Engineer: The target is a bacterial DUF3173 family protein: MYKQIINKDDLVKLGYSDYMAKEIIRLSRLYMLQCGHRYYESRKVSTVPVIAISEILGFELKIKED

The starting antibody Fv, numbered sequentially along each chain, is: VH: QVQLVQSGAEVKKPGSSVKVSCKASGGTISTSAVSWVRQAPGQGLEWMGWILPIAGFTNYAQKFQGRVIITADESSNTAYMELNSLKSEDTAVYYCAKDRERSSPPSFYIGSLEFAIWGQGTMVTVSS VL: DIVLTQTPLSLPVSLGDQASISCRSSQSLVNSNGNTNLHWYLQKPGQSPKLLIYKVSNRASGVPDRFSGSGSGTDFTLKISRVEAEDLGVYFCSQAFDGLSVTFGAGTKLELK

A model of the two together, with the target as the first chain:
């Protein structure tokens, strides 16, 4: 079963640096806001949908649940 | 169709800096990555880094980390690459490049870094 | 860094020959969805590089069907079914496995015998 909601640590486990993982999450939150999802206005939201990350990176990201 | 036009050739002394510009027409630079790639005479291609201008987000190749600064001015639709502490080994043609345009792109993206759009190149010669 | 090793470095051909160029990666380029950011470029003398093949096997706009790409994992191939004079130049492979960084192969020069 694949994760649909992704945090920074999930990206670090895939081999992204801490800095890059943080920036990918930030861009994905911005993407969700621009799509009209106001939930992501809160700075405390630290997770994003995997689909947002996939759109930013240009390929489908799949992460298995533990 | 996006086109990229770069600034003219430069001759530089060792230890100095160079700043190459890359102006886009037929589309914006703001919403997808602009990469810089160099090629020393008779040598292969070497990726230096990119900027996603709308986000101010940059990524540099390790070799150039600390010497390269990639910036953009969205109002002039222009990206810049500055390389500091020049050495003779930095003599090369410097290219800006962008991914092929997607038919239904998101509002912004980095992309697959498949460079379909290239500037004409800028020769930078570093000699004493 | 992911290293791409191209072979051969020089490929002499006669016009009309089939040509085959290899690009081998120091690690697998397959991500979880099977997409692989492995691309091919041709650079003719005095020109900027031109994208030929993206994501292993997709021809870029305007690229003739005599060009084909294949491969998976660590081993990738560009084939030209019948070499024409306009195909001469240097071929580069590139990868962007993580979607953030790029490395290029050293190039393969396709030249007349």
């Amino acid at each position: 079963m694949y994760k649909q909601i992704i945090n920074k640590d999930d990206l670090v486990k895939l081999g992204y640096s801490d800095y890059m993982a943080k920036e990918i999450i930030r861009l994905s939150r911005l993407y969700m806001l621009q799509c009209g999802h106001r939930y992501y206005e809160s700075r405390k939201v630290s997770t994003v949908p995997v689909i947002a990350i996939s759109e930013i990176l240009g390929f489908e990201l799949k992460i298995k649940e533990d | 169709q996006v086109q990229l036009v770069q600034s003219g050739a430069e001759v530089k002394k060792p230890g100095s800096s160079v700043k190459v510009s890359c102006k886009a027409s037929g589309g914006t630079i703001s919403t997808s990555a602009v990469s810089w790639v160099r090629q020393a005479p008779g040598q292969g291609l070497e990726w230096m880094g990119w900027i996603l201008p709308i986000a101010g987000f940059t990524n540099y190749a390790q070799k150039f980390q600390g010497r390269v600064i990639i910036t953009a001015d969205e109002s002039s639709n222009t990206a810049y690459m500055e390389l500091n502490s020049l050495k003779s080994e930095d003599t090369a043609v410097y290219y800006c490049a962008k991914d092929r345009e997607r038919s239904s792109p998101p509002s912004f993206y980095i992309g697959s870094l498949e460079f379909a759009i290239w500037g004409q190149g800028t020769m930078v010669t570093v000699s004493s | 860094d992911i290293v791409l090793t191209q072979t051969p470095l020089s490929l002499p051909v006669s016009l009309g020959d089939q040509a085959s160029i290899s690009c081998r990666s120091s690690q697998s380029l397959v991500n979880s969805n099977g997409n692989t950011n492995l691309h091919w470029y041709l650079q003719k003398p005095g020109q900027s590089p031109k994208l030929l093949i993206y994501k292993v096997s997709n021809r870029a706009s305007g690229v003739p069907d005599r060009f084909s790409g294949s491969g998976s994992g660590t081993d990738f191939t560009l084939k030209i079914s019948r070499v024409e004079a306009e195909d001469l130049g240097v071929y580069f492979c590139s990868q962007a496995f993580d979607g953030l960084s790029v490395t290029f192969g050293a190039g393969t020069k396709l030249e007349l015998k």

Analyst: Every structure and effect here comes from comparing computed models, not from measurement.

Engineer: What does VH L113→H do? This CDR-H3 leucine has no steady target contact.

Analyst: Predicted affinity is higher, making this the current lead. The histidine makes no steady contact either, but VH I110 now packs against target L27, so the benefit may come through loop shape.

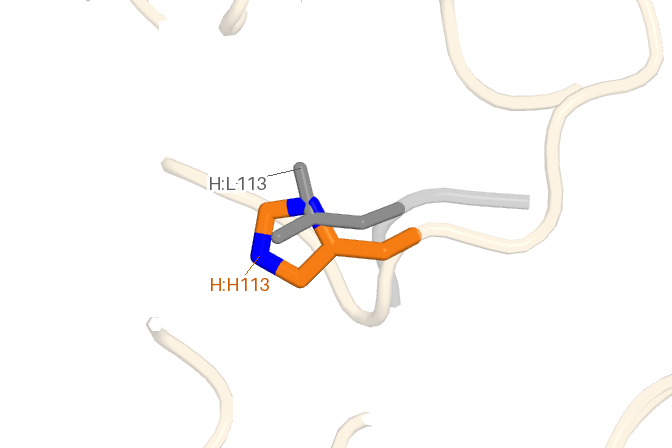
VH L113→H, with no target residue close enough to draw; close-ups show old side chains gray, new ones orange and target residues blue. Here and below, any dashes link polar atoms that lie close in one sampled model; the text goes by what most predictions agree on, which may be fewer bonds.

Engineer: And VH G111→S? The glycine only brushes target I56, L57 and G58.

Analyst: The predicted effect is negative, so glycine stays. Serine brushes the same residues, while VH S112 gains contact with target G58 and VL N31 with target F59. Those gains don't explain the loss; the loop may need glycine's backbone freedom.

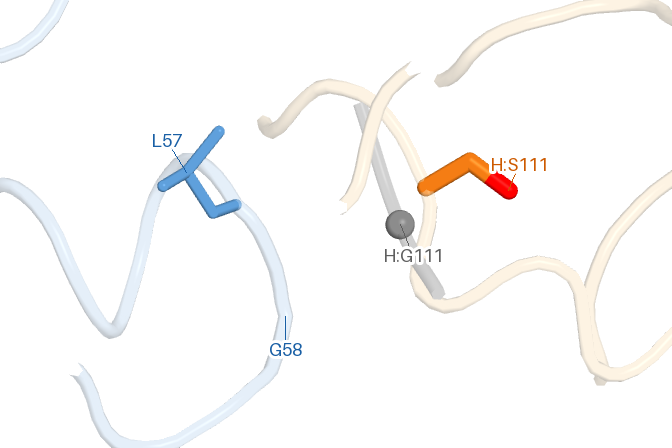
VH G111→S beside target L57 and G58.

Engineer: What about VL G99→V, in CDR-L3, where the glycine grazes target F59?

Analyst: It is predicted to be harmful and is dropped. The complex has no reliable placement, so new contacts are unknown. A branched side chain might crowd the site or strain the loop.

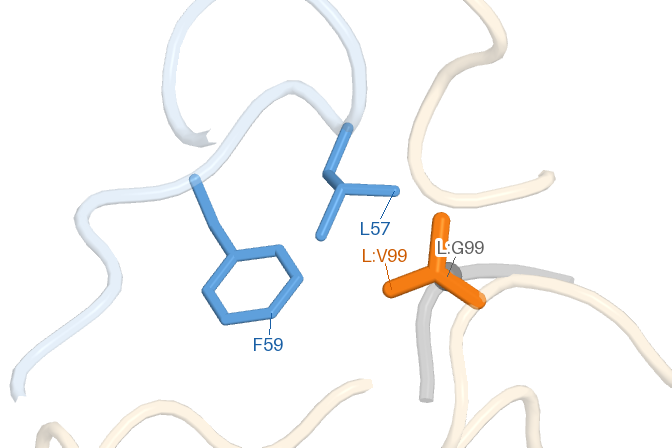
VL G99→V beside target L57 and F59.

Engineer: Next door, VL L100 rests against target Y16 and M20. How does VL L100→K fare?

Analyst: Predicted affinity is lower, and leucine is kept. The binding arrangement is again uncertain, but a charge plausibly suits that aromatic and methionine surface poorly.

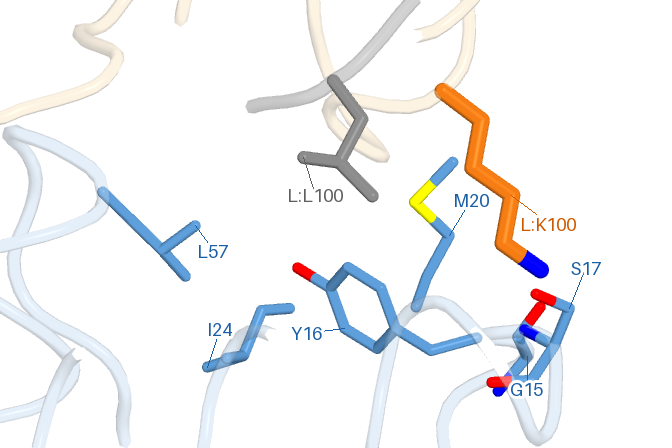
VL L100→K, overlaid on the earlier pose, with target G15, Y16, S17, M20, I24 and L57.

Engineer: Take VH I110→L with VL S32→A. The isoleucine packs on target L27 and I56, sharing a backbone hydrogen bond with I56. The serine hydrogen-bonds to target K62's backbone.

Analyst: Together their predicted effect is negative, and neither is retained. Leucine keeps the I56 contacts but loses L27, while alanine has no hydroxyl for the K62 bond. VH R102 loses its bond to target E55's backbone and VH Y109 leaves target I56, though VL N31 gains target F59. Either edit could be responsible.

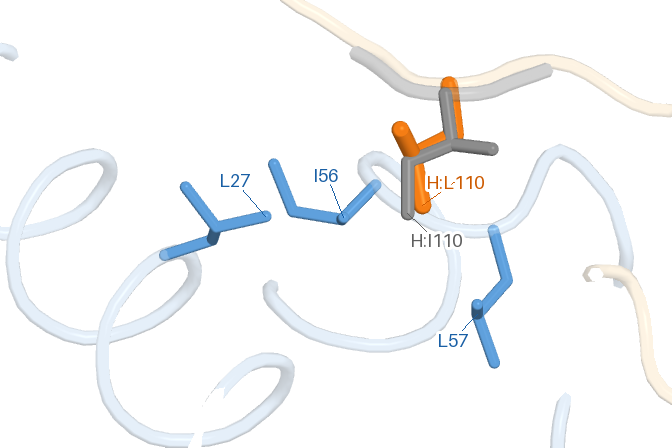
VH I110→L beside target L27, I56 and L57.

Engineer: How about VH F57→Y with VL N33→D? The CDR-H2 phenylalanine covers target Y19, M20, E23 and L27. The asparagine hydrogen-bonds to target E60's backbone and lies against E60, L61 and K62.

Analyst: Predicted affinity is far lower, so both are discarded. No dependable pose emerges. Aspartate could be repelled by target E60, or tyrosine's hydroxyl could fit badly, but this design cannot separate them.

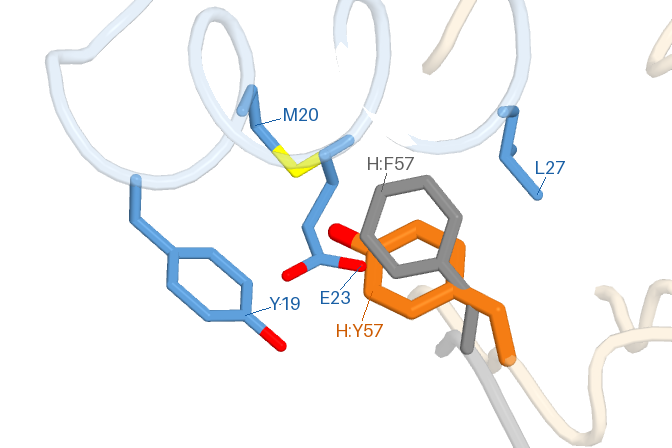
VH F57→Y beside target Y19, M20, E23 and L27.

Engineer: And VH F57→W alone, replacing the ring on those same four target residues?

Analyst: That is predicted to be harmful, leaving the current lead unchanged. Tryptophan keeps all four and adds target I24, but VH I110 loses target L27. The larger ring may disturb neighboring packing, so touching more need not mean fitting better.

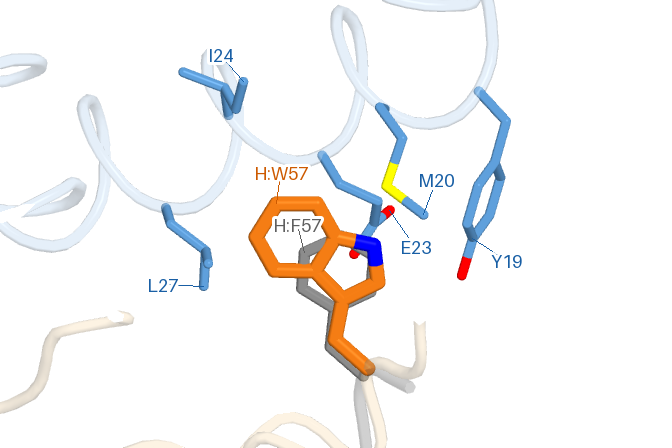
VH F57→W beside target Y19, M20, E23, I24 and L27.

Engineer: What happens with VH G111→P, at the glycine skimming target I56, L57 and G58?

Analyst: The predicted effect is strongly negative, and glycine remains. The complex cannot be placed with confidence. Proline restricts the backbone and removes its amide hydrogen; alongside the serine result, this suggests the position needs flexibility or minimal bulk.

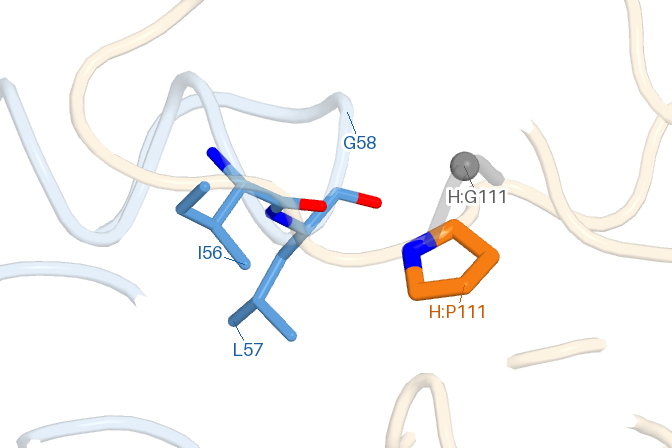
VH G111→P, overlaid on the earlier pose, with target I56, L57 and G58.

Engineer: And VH S112→P? That serine lightly touches target L57 and G58.

Analyst: It is predicted to be helpful and joins the current lead. Proline packs on target G58, VL N31 gains target F59, and VL L100 reaches target L57, although VH I110 leaves target L27. The ring may steady a useful loop conformation, just one position from where it fared badly.

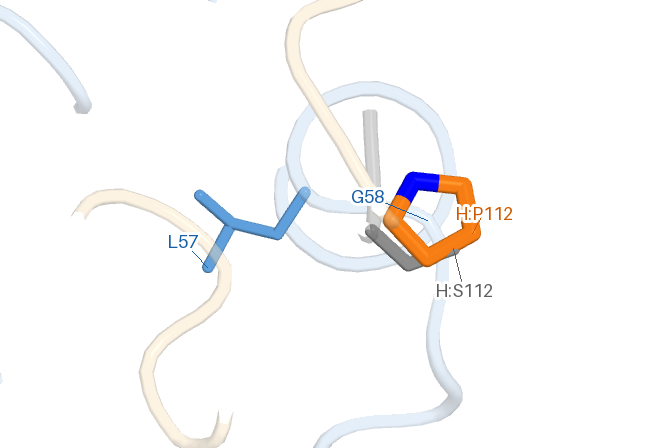
VH S112→P beside target L57 and G58.

Engineer: Consider VH F57→M with VL S32→D. The phenylalanine sits on target Y19, M20, E23 and L27; the serine touches target K62 and bonds to its backbone.

Analyst: Predicted affinity is higher, and both carry forward. Methionine keeps M20, E23 and L27, while aspartate forms a salt bridge with target K64. VH I110 regains target L27, VL N37 replaces VL N31 on target F59, and VL N33 releases target E60. Methionine's flexibility or the charge pairing could help; neither is isolated.

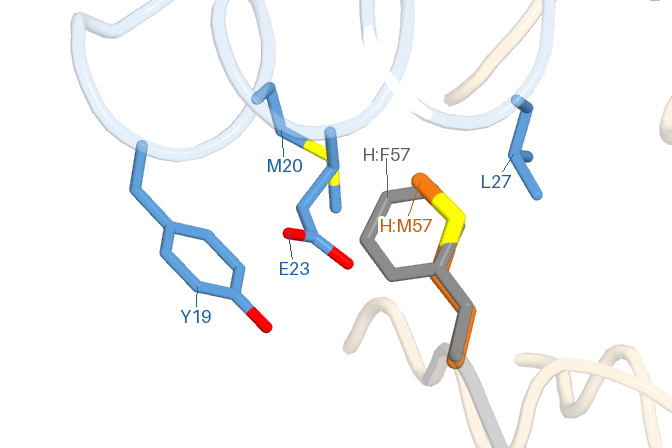
VH F57→M beside target Y19, M20, E23 and L27.

Engineer: Then VL D32→E, lengthening the acid that pairs with target K64?

Analyst: Predicted affinity is about the same, so aspartate stays. Glutamate touches K64 without the salt bridge, and VL N33 picks up target L61. The bridge may contribute little, or the new packing may offset its loss.

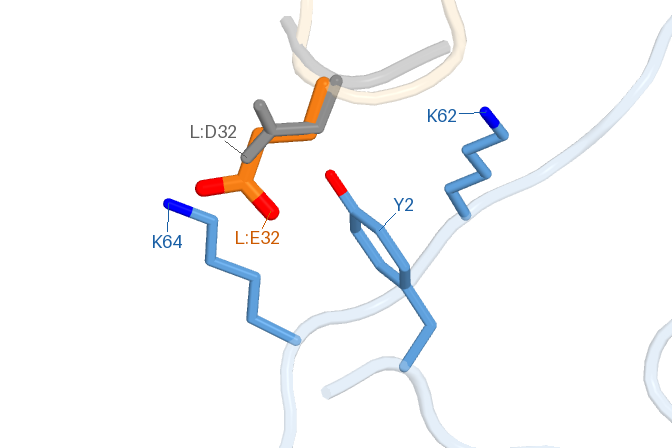
VL D32→E beside target Y2, K62 and K64.

Engineer: What of VH E114→K with VH A116→D? Neither CDR-H3 residue steadily contacts the target.

Analyst: The pair has a positive predicted effect and enters the current lead. Both still lack steady contacts, yet hydrogen bonds appear from the VH A55 backbone to target R26, the VH S107 backbone to target Q34, and VL N37 to target G58's backbone. VL D32 stops packing on target K64, and VL N37 on target F59. The altered charges may reposition the loop, though neither edit can be credited alone.

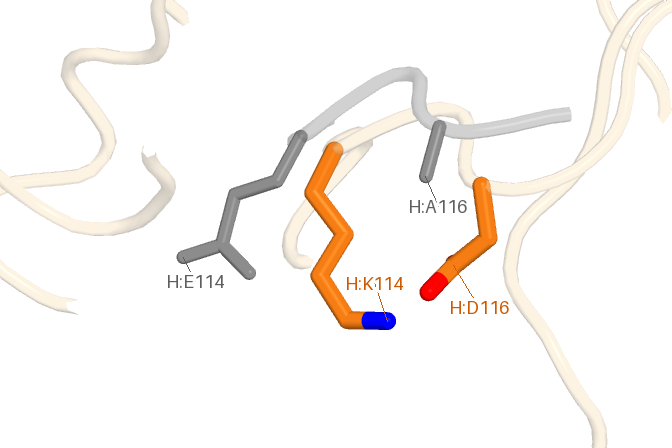
VH E114→K and VH A116→D, with no target residue close enough to draw.

Engineer: How does VL F97→S do? The ring makes only glancing contact with target F59.

Analyst: It is predicted to be harmless but brings no gain, so it isn't adopted. Serine also just grazes F59, suggesting the ring contributes little to the interface.

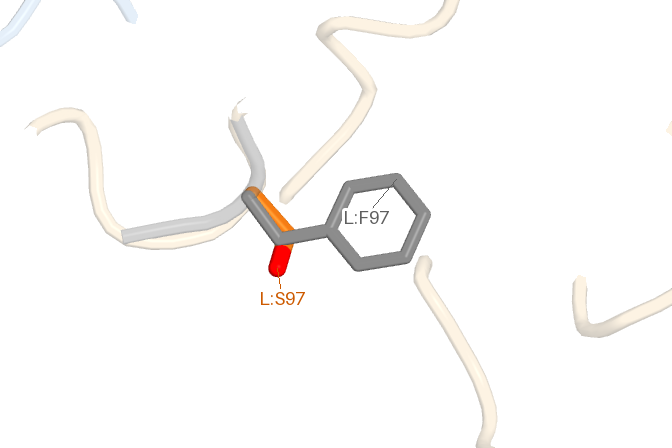
VL F97→S, with no target residue close enough to draw.

Engineer: And VH N59→R with VH P106→L? The asparagine packs on target M20, the proline on target Y31 and E55.

Analyst: Predicted affinity is lower, and both are set aside. Arginine scarcely reaches M20, and leucine only brushes target Q34. The hydrogen bonds from VH A55 to target R26 and VH S107 to Q34 vanish. Both longer side chains seem to fit less snugly, but their shares are unknown.

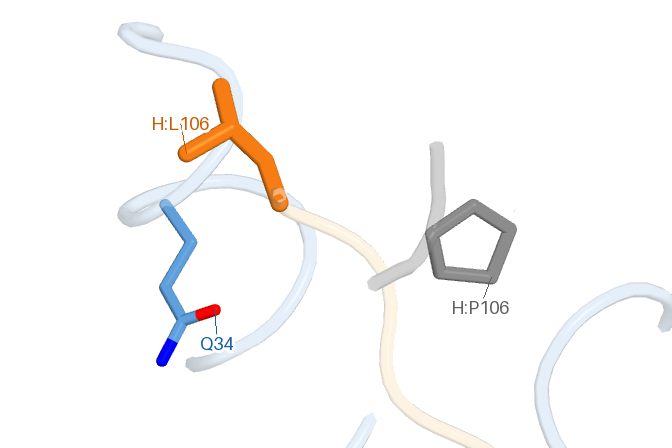
VH P106→L beside target Q34, with the earlier binder overlaid on the new pose.

Engineer: What about VL K55→L with VL L100→Y? The CDR-L2 lysine hydrogen-bonds to target G58's backbone, and the leucine packs on target Y16, M20 and L57.

Analyst: The predicted effect is strongly negative, so neither is kept. Leucine cannot make lysine's bond, and tyrosine holds Y16 and M20 but loses L57. VL N37 also loses its G58 bond, VH A55 its bond to target R26, and VH M57 its contact with target L27; VL N33 gains target K62. Lost anchoring, added bulk or both could be responsible.

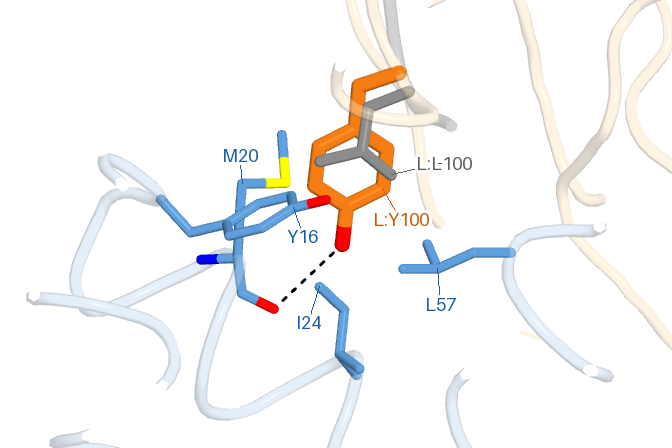
VL L100→Y beside target Y16, M20, I24 and L57.

Engineer: Which design is best overall?

Analyst: The one carrying VH F57→M, S112→P, L113→H, E114→K and A116→D, plus VL S32→D. Its modelled interface is confident, and its predicted affinity is far higher than at the start: VH: QVQLVQSGAEVKKPGSSVKVSCKASGGTISTSAVSWVRQAPGQGLEWMGWILPIAGMTNYAQKFQGRVIITADESSNTAYMELNSLKSEDTAVYYCAKDRERSSPPSFYIGPHKFDIWGQGTMVTVSS VL: DIVLTQTPLSLPVSLGDQASISCRSSQSLVNDNGNTNLHWYLQKPGQSPKLLIYKVSNRASGVPDRFSGSGSGTDFTLKISRVEAEDLGVYFCSQAFDGLSVTFGAGTKLELK

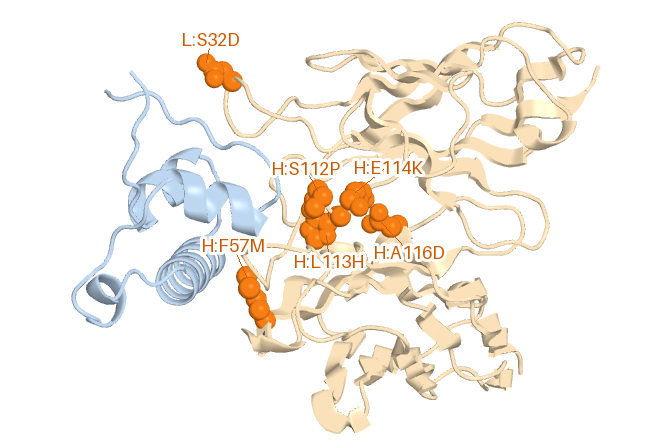
The final complex, with the target pale blue, the binder pale orange and side chains that differ from the start as orange spheres.

Engineer: What does this target want from a binder?

Analyst: The predictions favor close nonpolar packing bordered by hydrogen bonds. VH F108 covers target L27, L30, Y31, Q34 and I56, with VH Y109 and I110 also on I56 and VH P106 on target Y31 and E55. VH L52 and M57 meet target L27, and VL L100 spans target Y16, M20 and L57.

Around that core, the VH I110 and G111 backbones bond to target I56, VH R102 pairs with target E55, and VL N37 and K55 offer polar side chains to target G58's backbone. VH A55, VH S107 and VL D98 bond to target R26, Q34 and Y16, respectively.

The models also favor glycine at VH 111 and VL 99 and proline at VH 112, and reward some CDR-H3 edits that never steadily touch the target. They argue against tryptophan at VH 57, lysine at VL 100 and, less certainly because those edits came in pairs, removing the VH P106 ring or the VL K55 hydrogen bond.